# Nanobody variants against a Prosthecobacter transposase-like protein

Target, a transposase-like protein from Prosthecobacter: MPPPPRYSPAEKATLIAAARAQIRQGISRKEVAHRLGVNLASLSGWLRESTLNMLYPPAPPTMPRNRSA

Starting nanobody, numbered sequentially along its chain: DVQLVESGGGLVQPGGSLRLSCAASGRLSDLVLIGWFRQAPGKAREFVVAILGDVTIKDAVSLEGRFTISRDNAKNTVYLQINSLRPEDTAVYYCASSKIYRGPNAGGESLYDYWGQGTLVTVSS

Here is the predicted structure of the unmutated complex.
Amino acid sequence: MPPPPRYSPAEKATLIAAARAQIRQGISRKEVAHRLGVNLASLSGWLRESTLNMLYPPAPPTMPRNRSA
Amino acid sequence: DVQLVESGGGLVQPGGSLRLSCAASGRLSDLVLIGWFRQAPGKAREFVVAILGDVTIKDAVSLEGRFTISRDNAKNTVYLQINSLRPEDTAVYYCASSKIYRGPNAGGESLYDYWGQGTLVTVSS
């Protein structure tokens, strides 16, 4: 019987939001990882991935449009 | 060591509202997980709602939107607003907290290191 995943997608999203709130308050990423019971490398990766998705959303579902400028 | 003291319980009529308070010793901002539990007479204690950092975590009891948790770090106090009270909401309500979240189930009582002594809410029938 395999062990369950450490974090569901919903829980991961919750942890990312809680982490961002604490980072905005000036708490270091190391201390935030400690408080949230997550591995610092995992948290850093999740925050990086979340930021990239906000800046570069997934490709749109429509076909590319031909643009001149 | 963190002490939590609940207050604001009392006798209310069905359909009424009540705001419970949980005063913390020390800095509330050091408590990353804060939750409310309740225990009706003769029943097991059950999870109501929690806040992890600034993110609300709900479960079946709180999913209807009648329960709202909030924190005021300046006053070192956490609140539970209960609206549209029903007789089945009659219970002792407990504030609980931890400086560290040990996940993944925020409704698990073992995740909470500090507990208040409870405040009784009675909803007349």

All structures here are predicted, and every binding outcome is computed from their interfaces rather than measured.

## Variant 1: Y101E

The baseline, meaning the best design so far, is the starting nanobody. It has no reliable pose, so the contacts of its CDR3 residue Y101 are unknown. Is the Y101E variant predicted to bind the target worse?

Result: Yes, worse. The pose remains uncertain, so no contact explains the cost of trading an aromatic ring for a carboxylate.

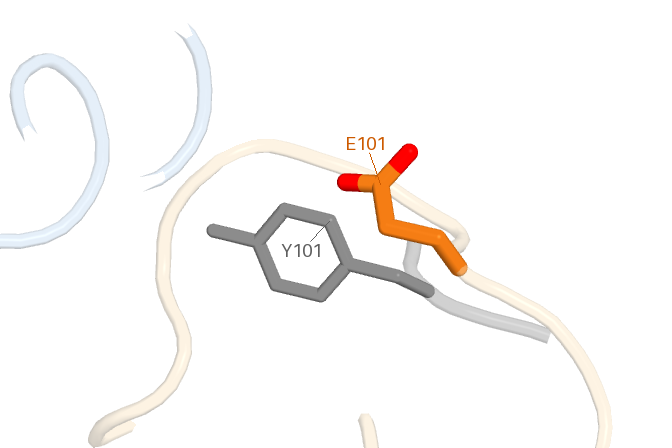
Y101E with the old binder overlaid on the new pose, in the close-up colours of gray for old side chains, orange for new and blue for target residues, none of which is near enough to draw here. Here and below, any dashes link polar atoms that lie close in one sampled model; the text counts only contacts that most of the models share.

## Variant 2: L52M/G103Y

Neither L52 in CDR2 nor G103 in CDR3 has a known target partner. Would the binder be expected to bind better or worse after L52M/G103Y?

Result: Worse, apparently. No dependable pose emerges, and the effects of the flexible methionine and the bulky tyrosine cannot be separated.

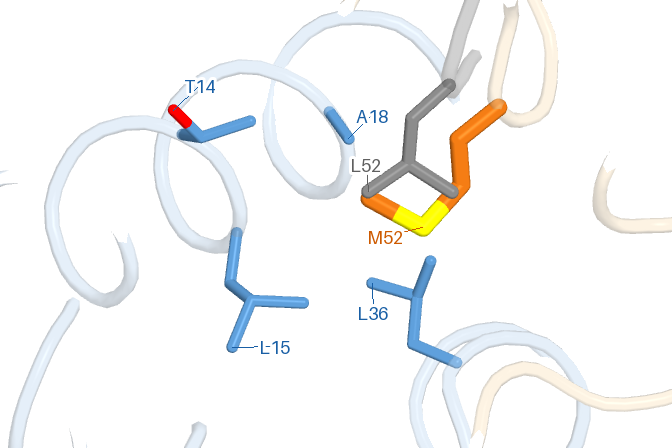
L52M with target residues T14, L15, A18 and L36.

## Variant 3: R102K

The contacts of R102 in CDR3 are also undefined. Claim: the R102K variant is a better predicted binder than the baseline. Agree or disagree?

Result: Disagree; it is about equal. The swap preserves the positive charge and leaves the pose unresolved. The baseline stays.

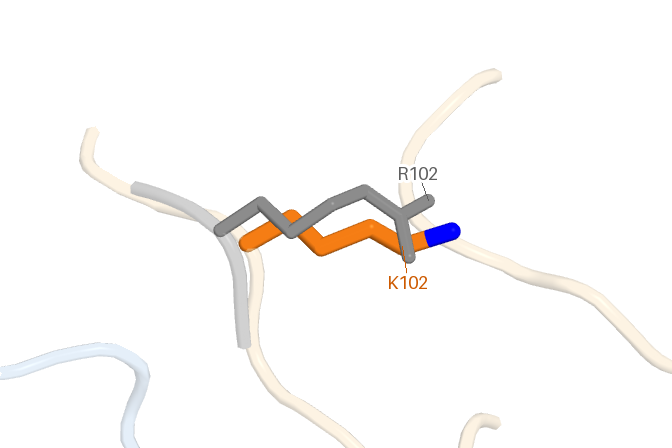
R102K, with no target residue near enough to draw.

## Variant 4: V32L/L52F

V32 in CDR1 and L52 in CDR2 are hydrophobic residues with no established contacts. Does V32L/L52F weaken predicted binding?

Result: Yes, it does. Both side chains grow, but without a trustworthy pose neither can be blamed for crowding.

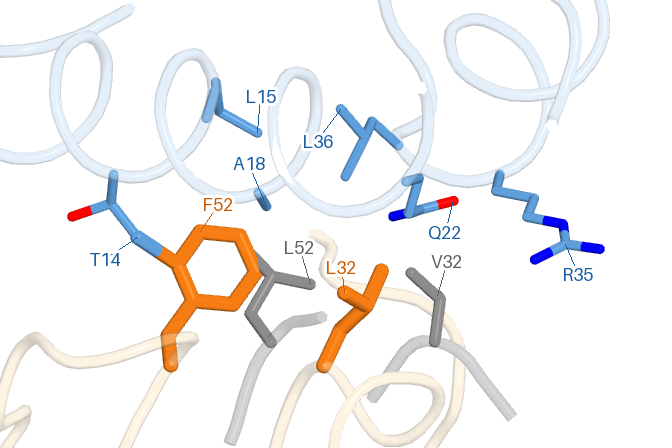
L52F and V32L with target residues T14, L15, A18, Q22, R35 and L36.

## Variant 5: L111K

L111 lies in CDR3, with no known partner on the target. Does L111K give this binder better predicted affinity than the baseline has?

Result: Yes, better affinity, and L111K joins the baseline. K111 makes no consistent target contact, so contacts do not explain the gain. Lysine may suit solvent exposure or the loop's shape better than leucine.

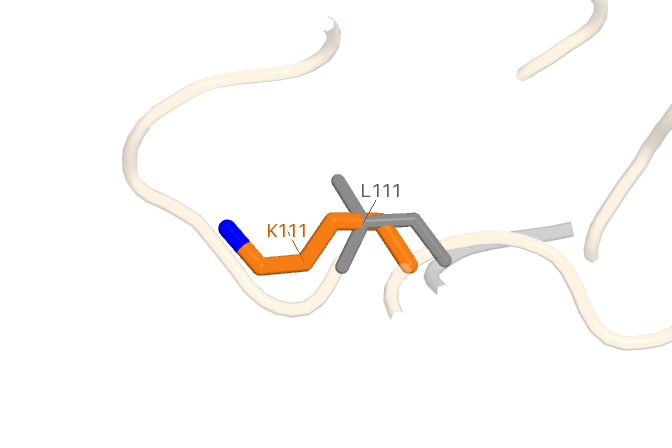
L111K, with no target residue close enough to show.

## Variant 6: G53Y

In the baseline, G53 of CDR2 just grazes the target's Q22. Relative to that design, is the G53Y variant modelled as a tighter or a looser binder?

Result: Much tighter, and G53Y is carried forward alongside L111K. Y53 rests against the target's helical residues A21 and Q22. Its broad ring probably covers surface that glycine cannot reach, with the small alanine allowing a close approach.

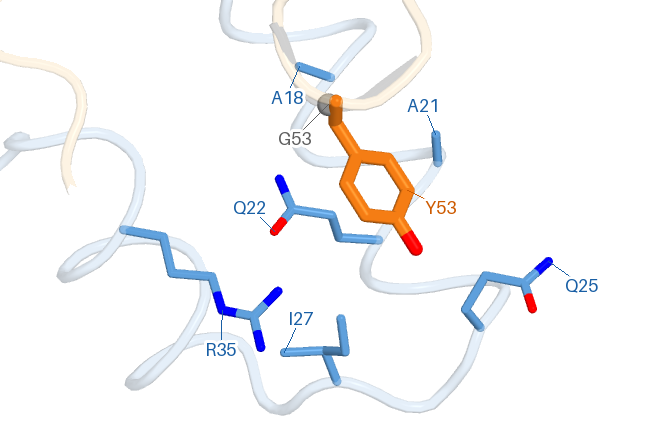
G53Y with target residues A18, A21, Q22, Q25, I27 and R35.

## Variant 7: L52D

The binder's L52 now sits against the target's A18 and L36. Is the L52D variant going to bind worse in the prediction?

Result: Yes, far worse. The binder no longer settles into a reliable pose. Aspartate probably removes hydrophobic packing while placing a charge between nonpolar side chains, where it has little to replace the water it sheds.

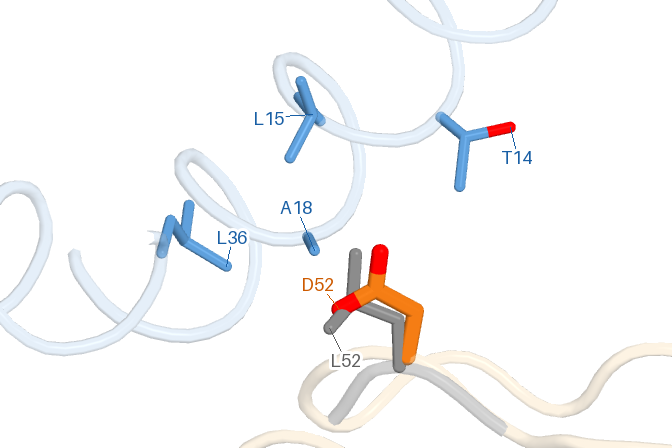
L52D overlaid on the earlier design's pose, with target residues T14, L15, A18 and L36.

## Variant 8: I100L

I100 in CDR3 leans on the target's H34. Would the binder be predicted to bind better or worse after I100L?

Result: Neither, it should be similar. L100 touches both H34 and R35 of the target, but the added contact brings no clear benefit. This spot seems to accept either branching pattern, and the baseline keeps isoleucine.

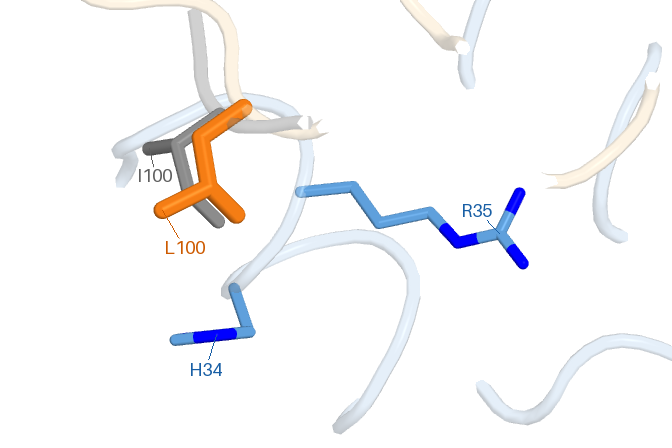
I100L with target residues H34 and R35.

## Variant 9: G103V

G103 in CDR3 only brushes the target's Y7. Claim: the G103V variant is expected to bind better than the baseline. Agree or disagree?

Result: Disagree; it is predicted to bind worse. V103 gains packing against the target's Y7 and L15, so the contacts alone do not explain the decline. A branched side chain may crowd this space or restrict a loop shape that glycine permits.

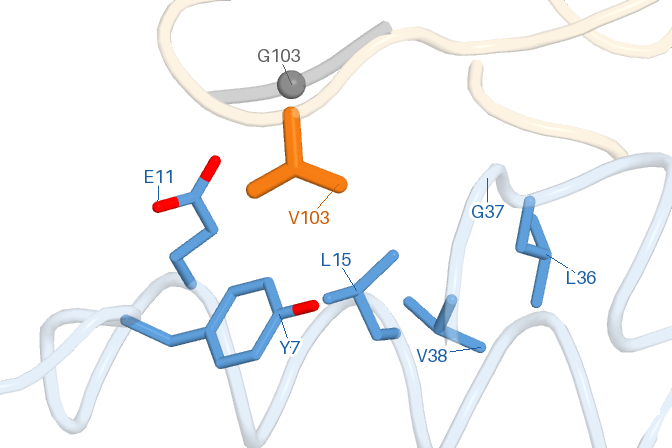
G103V with target residues Y7, E11, L15, L36, G37 and V38.

## Variant 10: D30S/G103A

D30 in CDR1 makes slight contact with the target's R35, as G103 does with its Y7. Does D30S/G103A weaken modelled binding?

Result: No, binding looks unaffected, and the baseline stays. S30 has no lasting contact, A103 meets the target's Y7 and L15, and the binder's Y101 gains a hydrogen bond to the target's E11. Alanine may fit more easily than valine, though the two changes could also offset each other.

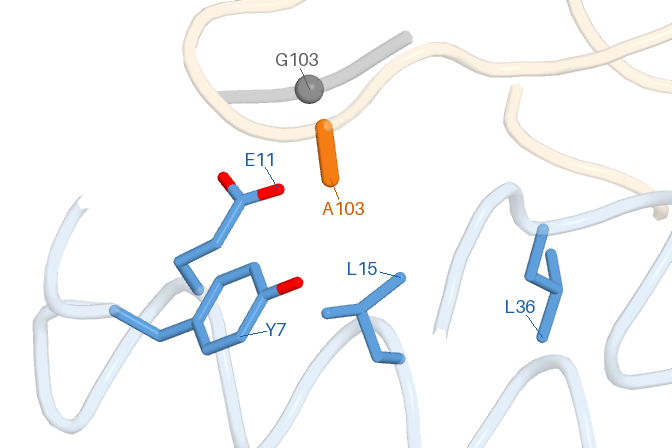
G103A with target residues Y7, E11, L15 and L36.

## Variant 11: Y101G

The binder's Y101 nestles against the target's L15 and L36 and forms a backbone-to-backbone hydrogen bond with its R35. Does Y101G give better predicted affinity than the baseline has?

Result: No, far poorer affinity, and the pose becomes uncertain. Glycine could still make the backbone bond, but it offers nothing to the two leucines and probably loosens the loop.

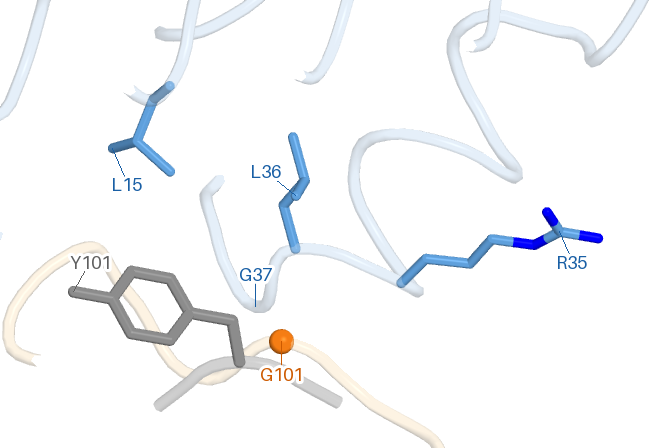
Y101G with target residues L15, R35, L36 and G37.

## Variant 12: Y101K

The same tyrosine, lying on the target's L15 and L36 and bonded to the R35 backbone, becomes lysine. Relative to the baseline, is the Y101K variant a tighter or a looser predicted binder?

Result: Much looser. K101 keeps those contacts and adds a backbone bond to the target's G37. The binder's L52 gains contact with T14 and L15, while its I100 shifts from H34 to R35.

These contacts do not account for the loss. A slender, charged chain probably covers the leucines less well than a ring, and a need for that ring would also fit the glutamate and glycine outcomes.

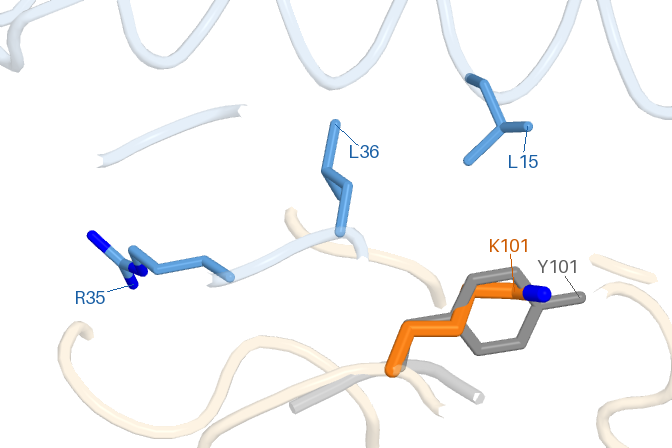
Y101K with target residues L15, R35 and L36.

## Variant 13: V55L

V55 in CDR2 fits against T14, A17 and A18 on a target helix. Is the V55L variant expected to bind worse?

Result: Yes, far worse, with no dependable pose left. Leucine is also hydrophobic, so shape is the likely cause. These small target residues let the binder approach closely, and a longer side chain may push it away.

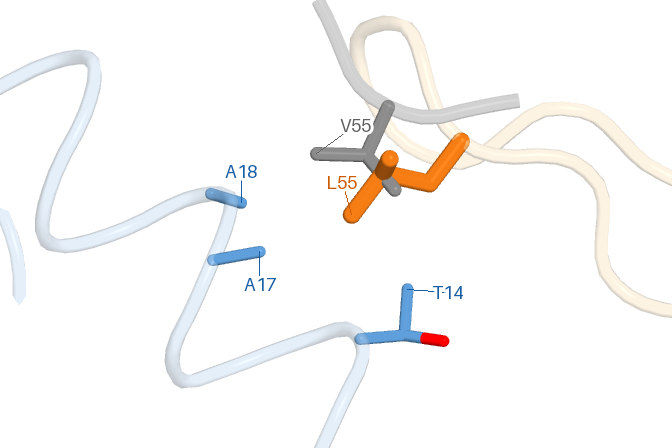
V55L with target residues T14, A17 and A18.

## Variant 14: Y53D

The binder's Y53 covers the target's A21 and Q22. Would predicted binding be better or worse after Y53D?

Result: Far worse, apparently, and the pose is no longer well defined. Short, charged aspartate probably cannot replace the ring's packing. Since glycine also fares much worse than tyrosine, side-chain coverage seems important here.

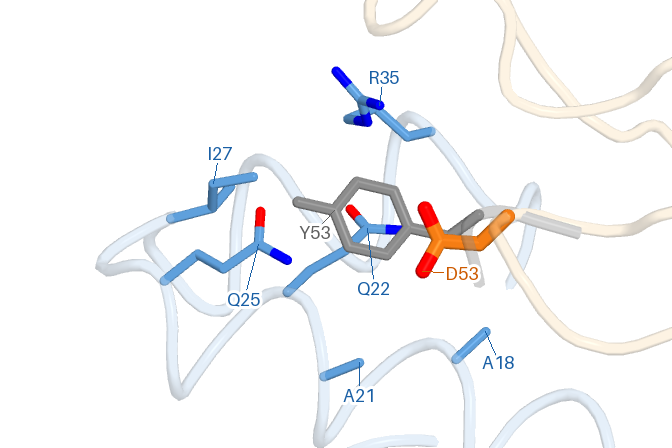
Y53D with target residues A18, A21, Q22, Q25, I27 and R35.

## Variant 15: S29N/R102K

S29 in CDR1 has a backbone hydrogen bond to the target's R35, while R102 in CDR3 has no persistent contact. Claim: the S29N/R102K variant is a better predicted binder than the baseline. Agree or disagree?

Result: Agree, it is predicted to bind better, and both changes join the baseline. N29 keeps the bond, and K102 remains without a regular partner. Elsewhere, the binder's I100 gains packing on the target's R35, and its Y101 hydrogen-bonds to the target's E11.

The benefit may come from subtle repositioning of the loops. R102K alone is neutral in the starting design, but that different background cannot establish which change helps here.

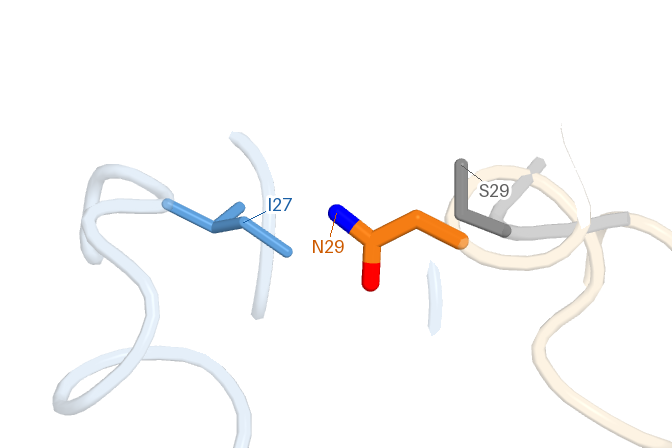
S29N with target residue I27.

## Variant 16: L52M/K99E

The binder's L52 contacts the target's T14, A18 and L36, and K99 in CDR3 skims its R35. Does L52M/K99E weaken predicted binding?

Result: Yes, greatly. M52 retains only T14, and E99 still hardly reaches R35 despite their opposite charges. The binder's Y53 gains contact with the target's A18, but V55 loses A17 and A18, and I100 loses H34.

Methionine may unsettle CDR2's fit, consistent with every variant that replaces L52 faring worse. The charge reversal at position 99 could contribute too.

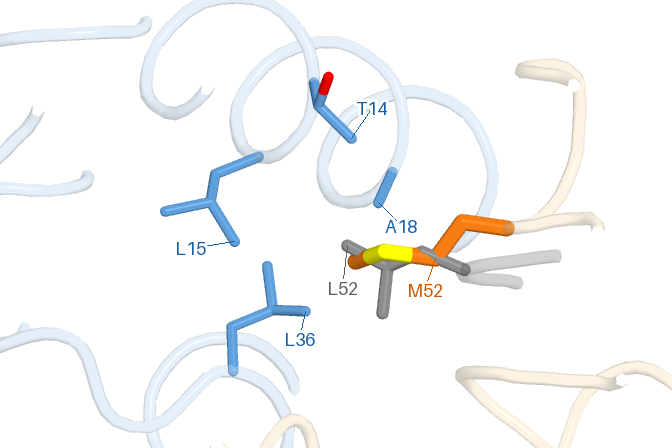
L52M with target residues T14, L15, A18 and L36.

## What this target wants from a binder

The best design overall carries S29N/G53Y/R102K/L111K. It is predicted to bind far better than the start, with moderate confidence in its interface.

Final sequence: DVQLVESGGGLVQPGGSLRLSCAASGRLNDLVLIGWFRQAPGKAREFVVAILYDVTIKDAVSLEGRFTISRDNAKNTVYLQINSLRPEDTAVYYCASSKIYKGPNAGGESKYDYWGQGTLVTVSS

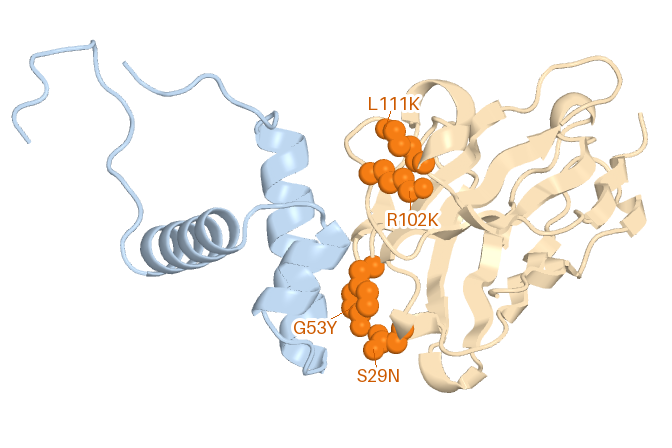
The final complex, with the target pale blue, the binder pale orange and side chains that differ from the start as orange spheres.

The predictions favor close, mostly hydrophobic packing on the target's helices. In CDR2, that means leucine at 52 against the target's T14, A18 and L36, a tyrosine ring at 53 over A21 and Q22, and compact valine at 55 against T14, A17 and A18.

In CDR3, they favor tyrosine at 101, which covers the target's L15 and L36 and hydrogen-bonds to E11 and the R35 backbone. Isoleucine or leucine serves at 100, beside the target's H34 and R35. Position 103 seems best kept small, and P104 rests on the target's E11. Lysine is preferred to leucine at 111, without any evident direct contact.

CDR1 adds polar contacts to the target's R35, through a backbone hydrogen bond from N29 and a salt bridge from D30, although neither is shown to be essential.

The predictions argue against aspartate at 52 or 53, loss of the ring at 101, and extra bulk at 55 or 103. They favor side chains whose shape and chemistry fit the surface over those that merely touch more of it.